Researcher: The target is a restriction endonuclease from Bifidobacteriaceae, possibly just one domain of it, and the starting design is a 64-residue minibinder.

Target: METTRIWDSRNSRHATIEHETLRPCPFCGGTPRIDDDVDDTTERYTVRCNCGGSMPGRYVPFDPSFQARVTCLYSAVERWNRRG

Starting binder: NLNPDDYLIRIFRTGGRMRLIVFRPEGSKRRAIAVVTVPLKEGDVVEDLVARLLRMAEEKLRAQ

Backbone model:
Amino acid sequence: METTRIWDSRNSRHATIEHETLRPCPFCGGTPRIDDDVDDTTERYTVRCNCGGSMPGRYVPFDPSFQARVTCLYSAVERWNRRG
Amino acid sequence: NLNPDDYLIRIFRTGGRMRLIVFRPEGSKRRAIAVVTVPLKEGDVVEDLVARLLRMAEEKLRAQ
Repeated sequence: METTRIWDSRNSRHATIEHETLRPCPFCGGTPRIDDDVDDTTERYTVRCNCGGSMPGRYVPFDPSFQARVTCLYSAVERWNRRG
Repeated sequence: NLNPDDYLIRIFRTGGRMRLIVFRPEGSKRRAIAVVTVPLKEGDVVEDLVARLLRMAEEKLRAQ
């Protein structure tokens, strides 16, 4: 298991989300990371490898809620680990 | 390691169910403050169950 911190603006507090360890990249064997894709309108999580492999999580457009972001993070991790 | 000021959220499968636990930090320990569970059936979209569990946990904490 590993953890990712997500900001919860409603409570002005971080939450630590415990999730499965990311499997090595199926293309290069390298260690992936979780990126917080940041722009002014979208906060979502993507598992990404330096080789270019990526797996974005499921998100709801225009829903910046903490619940949506945690769901996106979990989705990204699950989808990534199922590719291997 | 965990930041001592963070809530910890654990989401996992157990016995044909999916469970989410919210922990509040208390010094060196964590106290479970919400436990919510939904059935996990073949064909379920896991991401939908996670969203549902999060909503259930929020409602439970708000009612306290």

How does the binder sit?

Modeller: Every structure and outcome here is computed, not measured. The binder's first strand pairs with a target strand, its Y7 and I9 making backbone hydrogen bonds along target H14, T16 and E18. Its helix lies across the target's helical surface from Q67 to R79. Binder I11, M18 and V50 gather around target Y74, and salt bridges flank these contacts.

Researcher: Each step changes the best design so far, the parent. First is R13->K, where the binder's arginine forms a salt bridge with target E78. True or false: predicted binding falls below the parent's.

Modeller: False; it is predicted to bind about as well. Lysine keeps the bridge to target E78, suggesting that either positive side chain serves. The parent stays.

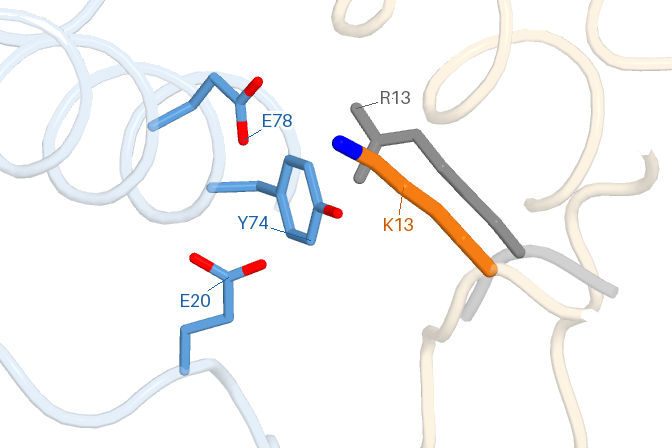
Binder R13->K beside target E20, Y74 and E78, with the old side chain gray, the new one orange and target residues blue. In every panel, a dashed line is a polar contact in that particular model; the discussion ignores those that don't recur across predictions.

Researcher: Binder V46, in the helix, rests against target E78. Would V46->L make predicted binding worse or better?

Modeller: Worse, so valine stays. The variant has no reliable placement on the target, leaving no new contacts to read. The longer leucine may not fit where valine does.

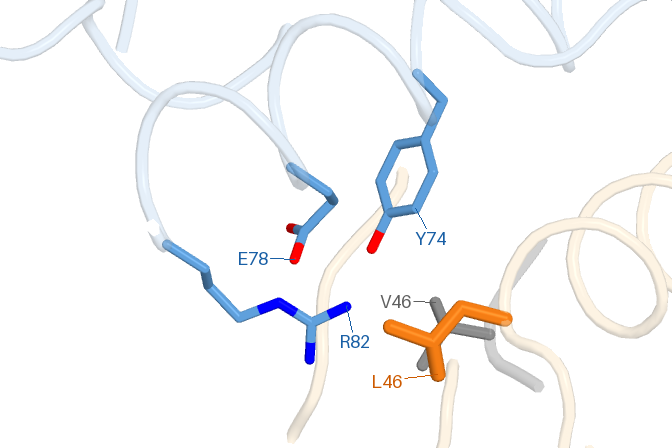
Binder V46->L with target Y74, E78 and R82.

Researcher: Next along the binder's helix, E47 touches target R58 and S75 and bridges to R79, though it lies near the like-charged E78. Is E47->N an upgrade or a downgrade?

Modeller: A predicted downgrade, and it is dropped. Asparagine touches target T71 instead. Binder D48 also loses its bridge to target R58, and binder N3 its contact with target R5. The glutamate's attraction to the nearby arginines probably outweighs the repulsion.

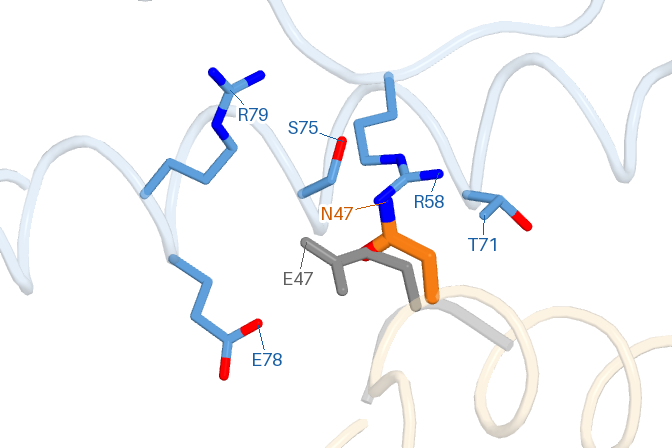
Binder E47->N with target R58, T71, S75, E78 and R79.

Researcher: Binder E59, also helical, has no stable target contact. True or false: with E59->A, the design is expected to bind less well.

Modeller: False; expected binding is about level, and the parent stays. Alanine makes no lasting contact either. The backbone hydrogen bond from binder Y7 to target H14 disappears, at no evident cost.

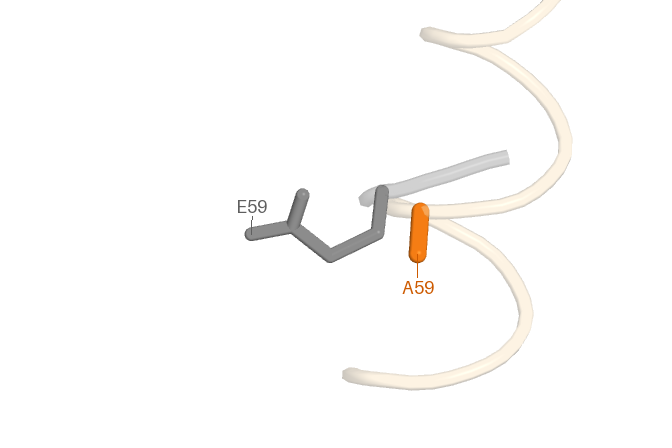
Binder E59->A, with no target residue close enough to draw.

Researcher: Back on the first strand, binder R13 pairs with target E78. Would R13->M hurt binding or help it?

Modeller: It is predicted to hurt, so arginine stays. No dependable bound arrangement emerges. Methionine is long but neutral, and since lysine is tolerated, the positive charge seems to be what matters.

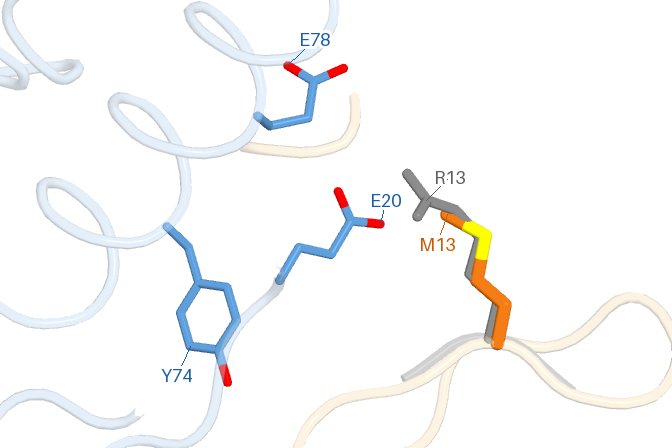
Binder R13->M with target E20, Y74 and E78.

Researcher: Now D6->N, I11->F and L54->N together. Binder D6, in the opening loop, bridges to target R5, touches H14 and hydrogen-bonds to T16. Binder I11 meets target Y74, and the helix's L54 meets target Q67 and V70. Upgrade or downgrade?

Modeller: A large predicted downgrade, and none is kept. The binder cannot be placed with confidence. Lost charge, a bulky ring and a shorter polar side chain could each contribute, but this step cannot separate them.

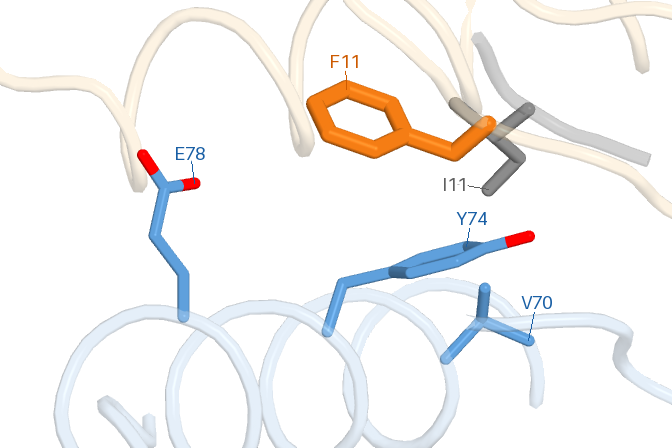
Binder I11->F with target V70, Y74 and E78.

Researcher: In the binder's helix, V50 leans on target Y74. True or false: V50->A weakens predicted binding.

Modeller: False; the prediction is much the same, so the parent stays. Alanine still reaches target Y74, suggesting that a small side chain suffices, although binder Y7 loses its backbone bond to target H14.

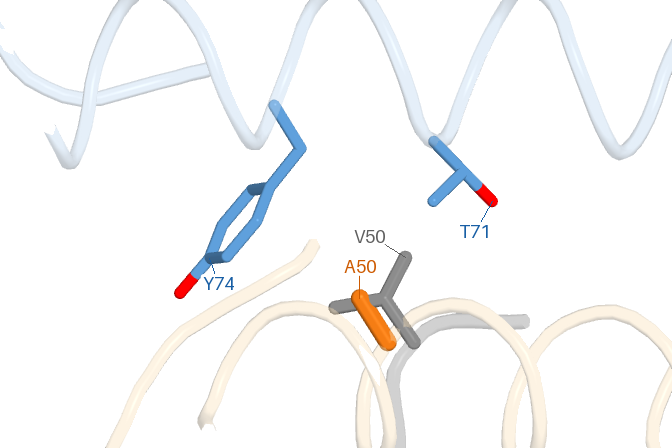
Binder V50->A with target T71 and Y74.

Researcher: Binder R24, on the second strand, has no persistent contact with the target. Would R24->E make binding worse or better?

Modeller: Better, by prediction, and this becomes the parent. The glutamate forms a salt bridge with target R13. Reversing the charge probably turns an idle position near that arginine into a partner for it.

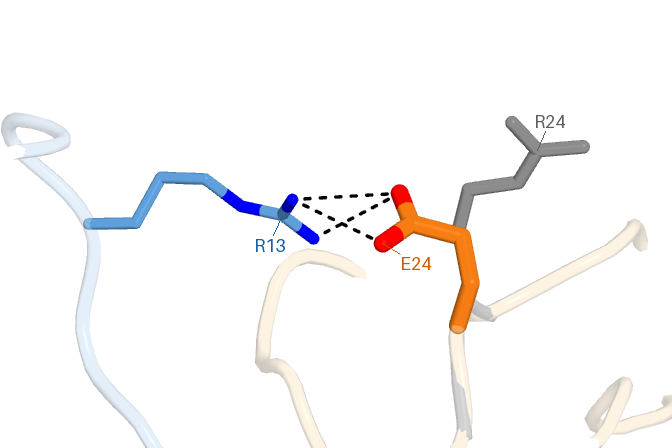
Binder R24->E with target R13.

Researcher: Take D48->E, A51->T and R55->P, all in the binder's helix. D48 bridges to target R58, while A51 grazes target T71 and R55 grazes target Q67. Is the set an upgrade or a downgrade?

Modeller: A computed downgrade, so it is set aside. Binder E48 loses the bridge despite keeping its charge, T51 only brushes target R58 and T71, and P55 still grazes target Q67. The missing bridge may matter, as may proline's tendency to disrupt helices, but neither is isolated.

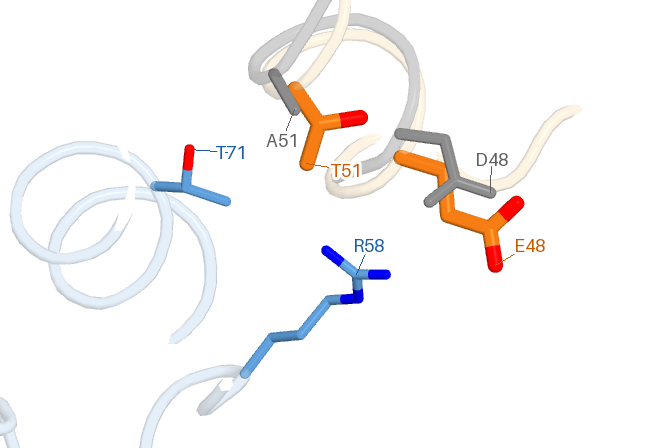
Binder A51->T and D48->E with target R58 and T71.

Researcher: Binder I9 makes backbone hydrogen bonds with target T16 and E18 and nestles against I17 and F66. True or false: with I9->L, it no longer binds as well as the parent.

Modeller: False; modelled binding is about equal, and isoleucine stays. Leucine preserves all those contacts, probably because the strand pairing uses the backbone and the side chain offers similar hydrophobic bulk.

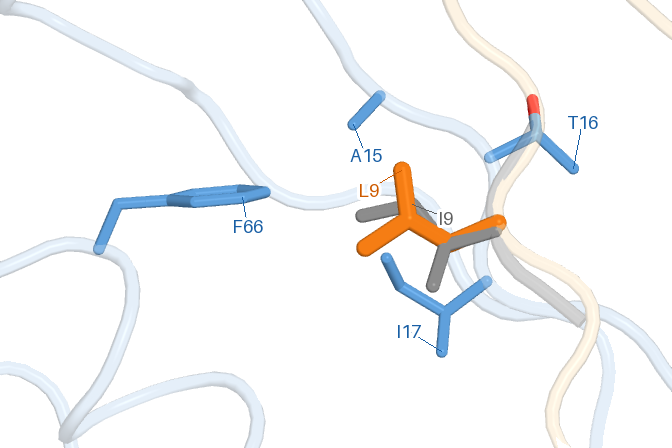
Binder I9->L with target A15, T16, I17 and F66.

Researcher: Near the end of the binder's helix, R62 sits close to another positive charge, target R10. Would R62->K be worse or better for binding?

Modeller: Neither, as predicted, so the parent stands. Lysine has no consistent target contact. The close approach of like charges goes away, but apparently it costs little to begin with.

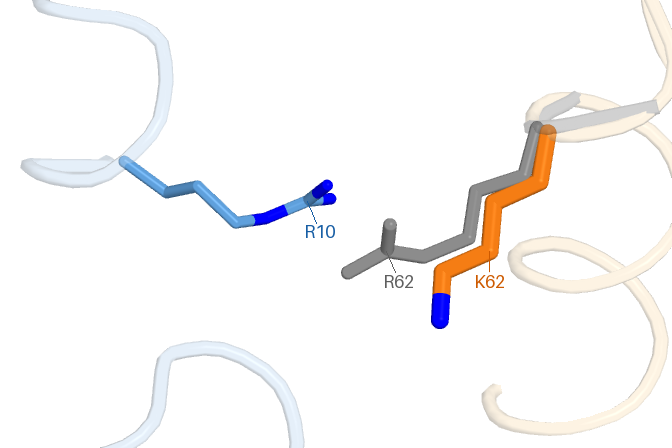
Binder R62->K with target R10.

Researcher: Consider D5->Q, D6->S and V50->L. Binder D5 has a backbone hydrogen bond to target R13, D6 engages target R5, H14 and T16, and V50 contacts target Y74. Upgrade or downgrade?

Modeller: A downgrade in predicted binding, and none carries forward. Binder Q5 keeps the backbone bond. S6 retains target H14 and T16 and adds A15, but loses the bridge to R5. L50 touches target T71 as well as Y74, while binder V46 gains target Y74 and binder E47 gains target T71. The lost bridge may outweigh the extra packing, though the substitutions cannot be judged separately.

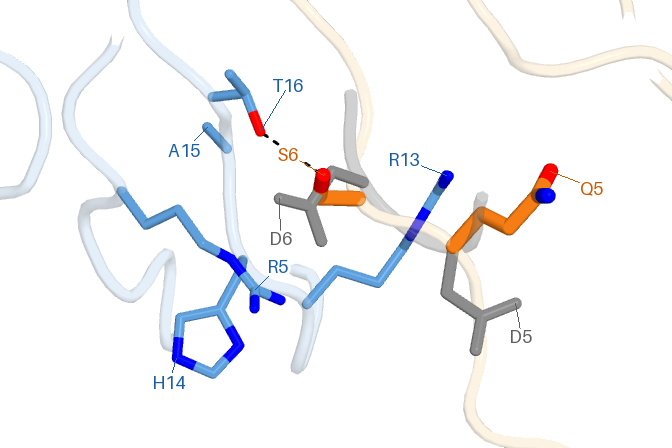
Binder D6->S and D5->Q with target R5, R13, H14, A15 and T16.

Researcher: Binder R55 only skims target Q67. True or false: R55->L lowers expected binding.

Modeller: False; it is expected to bind about as well, and the parent stays. Leucine makes no steady contact, while binder V46 picks up target Y74. The side chain at position 55 seems to contribute little.

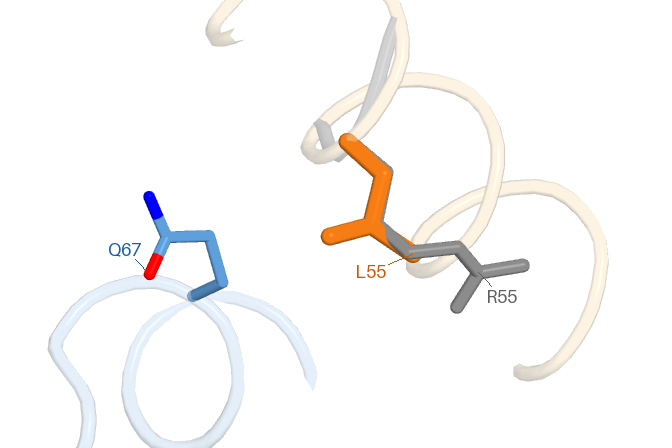
Binder R55->L with target Q67.

Researcher: Its neighbour, binder L54, lies against target Q67 and V70. Would L54->Q make this a worse binder or a better one?

Modeller: A better one in the prediction, and it becomes the parent. Glutamine keeps both contacts and adds hydrogen bonds to target T71 and the backbone of Q67. Binder E47 also gains contact with target T71. This patch appears to reward a side chain that packs like leucine but ends in a polar group.

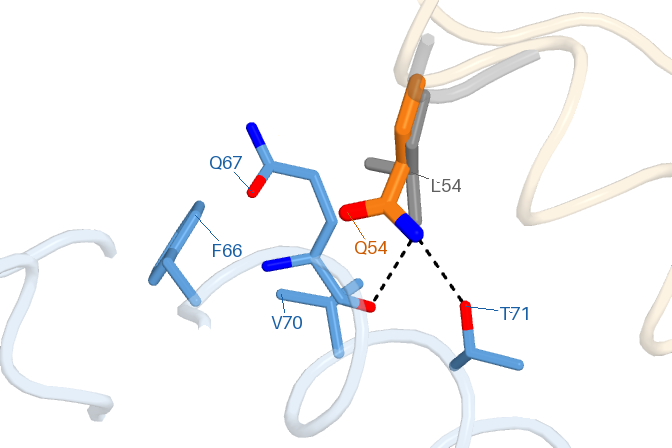
Binder L54->Q with target F66, Q67, V70 and T71.

Researcher: Next come L2->P, N3->P and P25->I. In the binder's opening loop, L2 touches target T16 and N3 just reaches target R5. On its second strand, P25 grazes target R13. Upgrade or downgrade?

Modeller: A predicted upgrade, and all three pass into the parent. Binder P2 keeps target T16, P3 settles against target R5, and I25 has no stable contact. Binder Y7 gains packing with target H14 and binder I11 a backbone bond with target E18, while binder L8 leaves target T16. The prolines may stiffen the loop and steady the strand pairing, but no single substitution can take the credit.

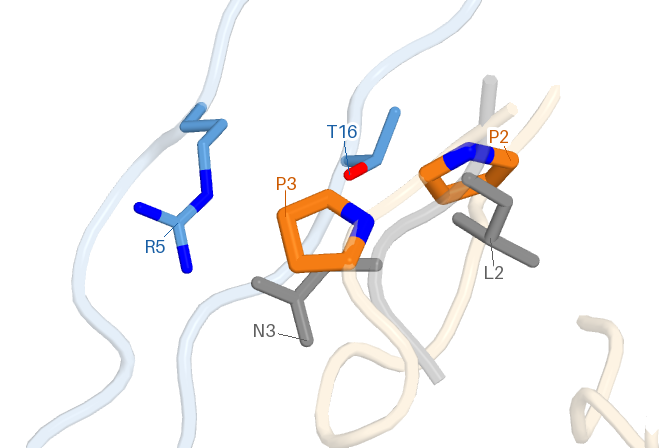
Binder N3->P and L2->P with target R5 and T16.

Researcher: Now R13->E, E24->R and Q54->L. Binder R13 bridges to target E78 and lies near R82, E24 bridges to target R13, and Q54 engages target Q67, V70 and T71. True or false: the variant no longer binds as well as the parent.

Modeller: True; it is predicted to bind far less well and is discarded. There is no trustworthy bound structure. The step undoes two earlier gains and puts a negative charge where target E78 had a positive partner, so all three plausibly contribute, in unknown shares.

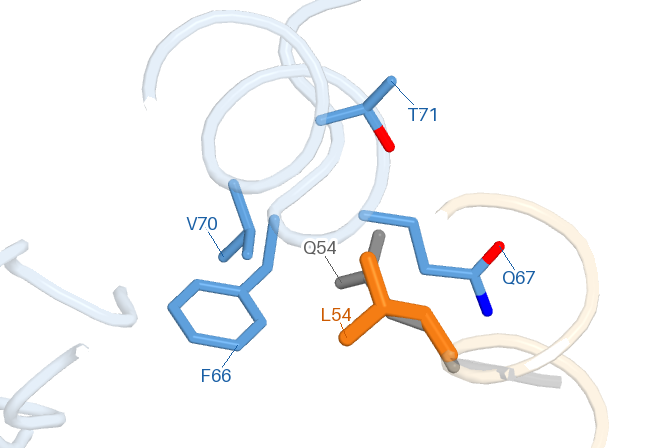
Binder Q54->L with target F66, Q67, V70 and T71.

Researcher: What about D6->Q, R10->N and Q54->H? Binder D6 contacts target R5, R13, H14 and T16. Binder R10, on the first strand, touches target M1 and bridges to E18, and Q54 hydrogen-bonds to target Q67 and T71. Would binding be worse or better?

Modeller: Far worse, as modelled, and the parent stays. The binder's placement is uncertain. Removing the charges behind the bridges to target R5 and E18 could explain it, as could histidine failing to match glutamine's geometry.

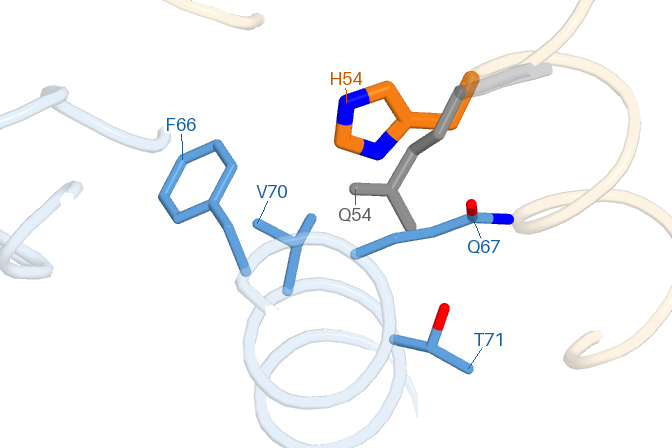
Binder Q54->H with target F66, Q67, V70 and T71.

Researcher: Binder I11 pairs its backbone with target E18 and presses against Y74. Is I11->M an upgrade or a downgrade?

Modeller: A large predicted downgrade, so isoleucine stays. Methionine still touches target Y74 and gains a backbone hydrogen bond with it, but the pairing with E18 goes. Binder P2, P3 and R10 lose target T16, R5 and M1 respectively, while binder L8 regains target T16. Isoleucine branches close to the backbone and favors strands, so it may hold this edge in a way flexible methionine cannot.

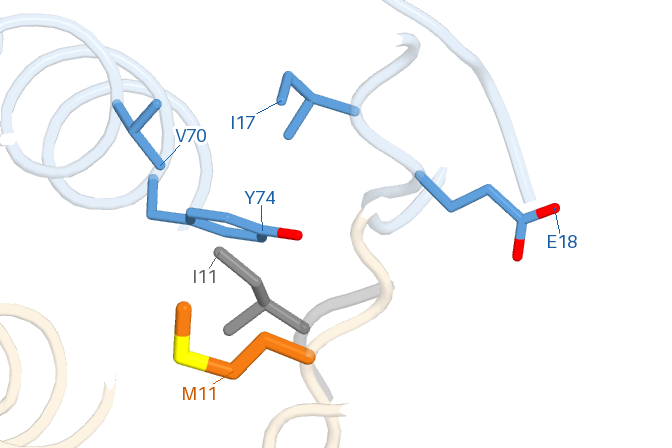
Binder I11->M with target I17, E18, V70 and Y74.

Researcher: Which design is best overall?

Modeller: The one carrying L2->P, N3->P, R24->E, P25->I and L54->Q. It is predicted to bind far better than the start, with a confidently modelled interface.

Final binder: NPPPDDYLIRIFRTGGRMRLIVFEIEGSKRRAIAVVTVPLKEGDVVEDLVARLQRMAEEKLRAQ

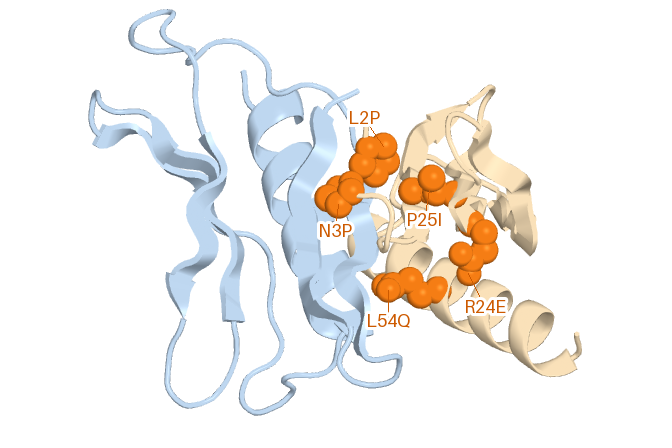
The whole final complex, with the target pale blue, the binder pale orange and the side chains that differ from the start as orange spheres.

Researcher: What does this target want from a binder?

Modeller: The predictions favor a strand, binder Y7 to I11, paired along target H14 to E18, with isoleucine or leucine at position 9 and isoleucine at 11. Around target Y74, where binder M18 also packs, they favor compact hydrophobic side chains: valine at binder position 46, and valine or alanine at 50. Glutamine at 54 suits target Q67 and T71 by combining packing with hydrogen bonds.

They also favor complementary charges: arginine or lysine at binder 13 for target E78, glutamate at 24 for target R13, and glutamate at 47 for target R79. Binder D6, R10 and D48 look worth keeping for their salt bridges, as do the prolines at 2 and 3 together with I25, though that evidence comes only from combined substitutions.

The single substitutions to avoid are methionine at binder 11 or 13, leucine at 46 and asparagine at 47. Those at 55, 59 and 62, where the binder has little contact with the target, leave predicted binding about where it is.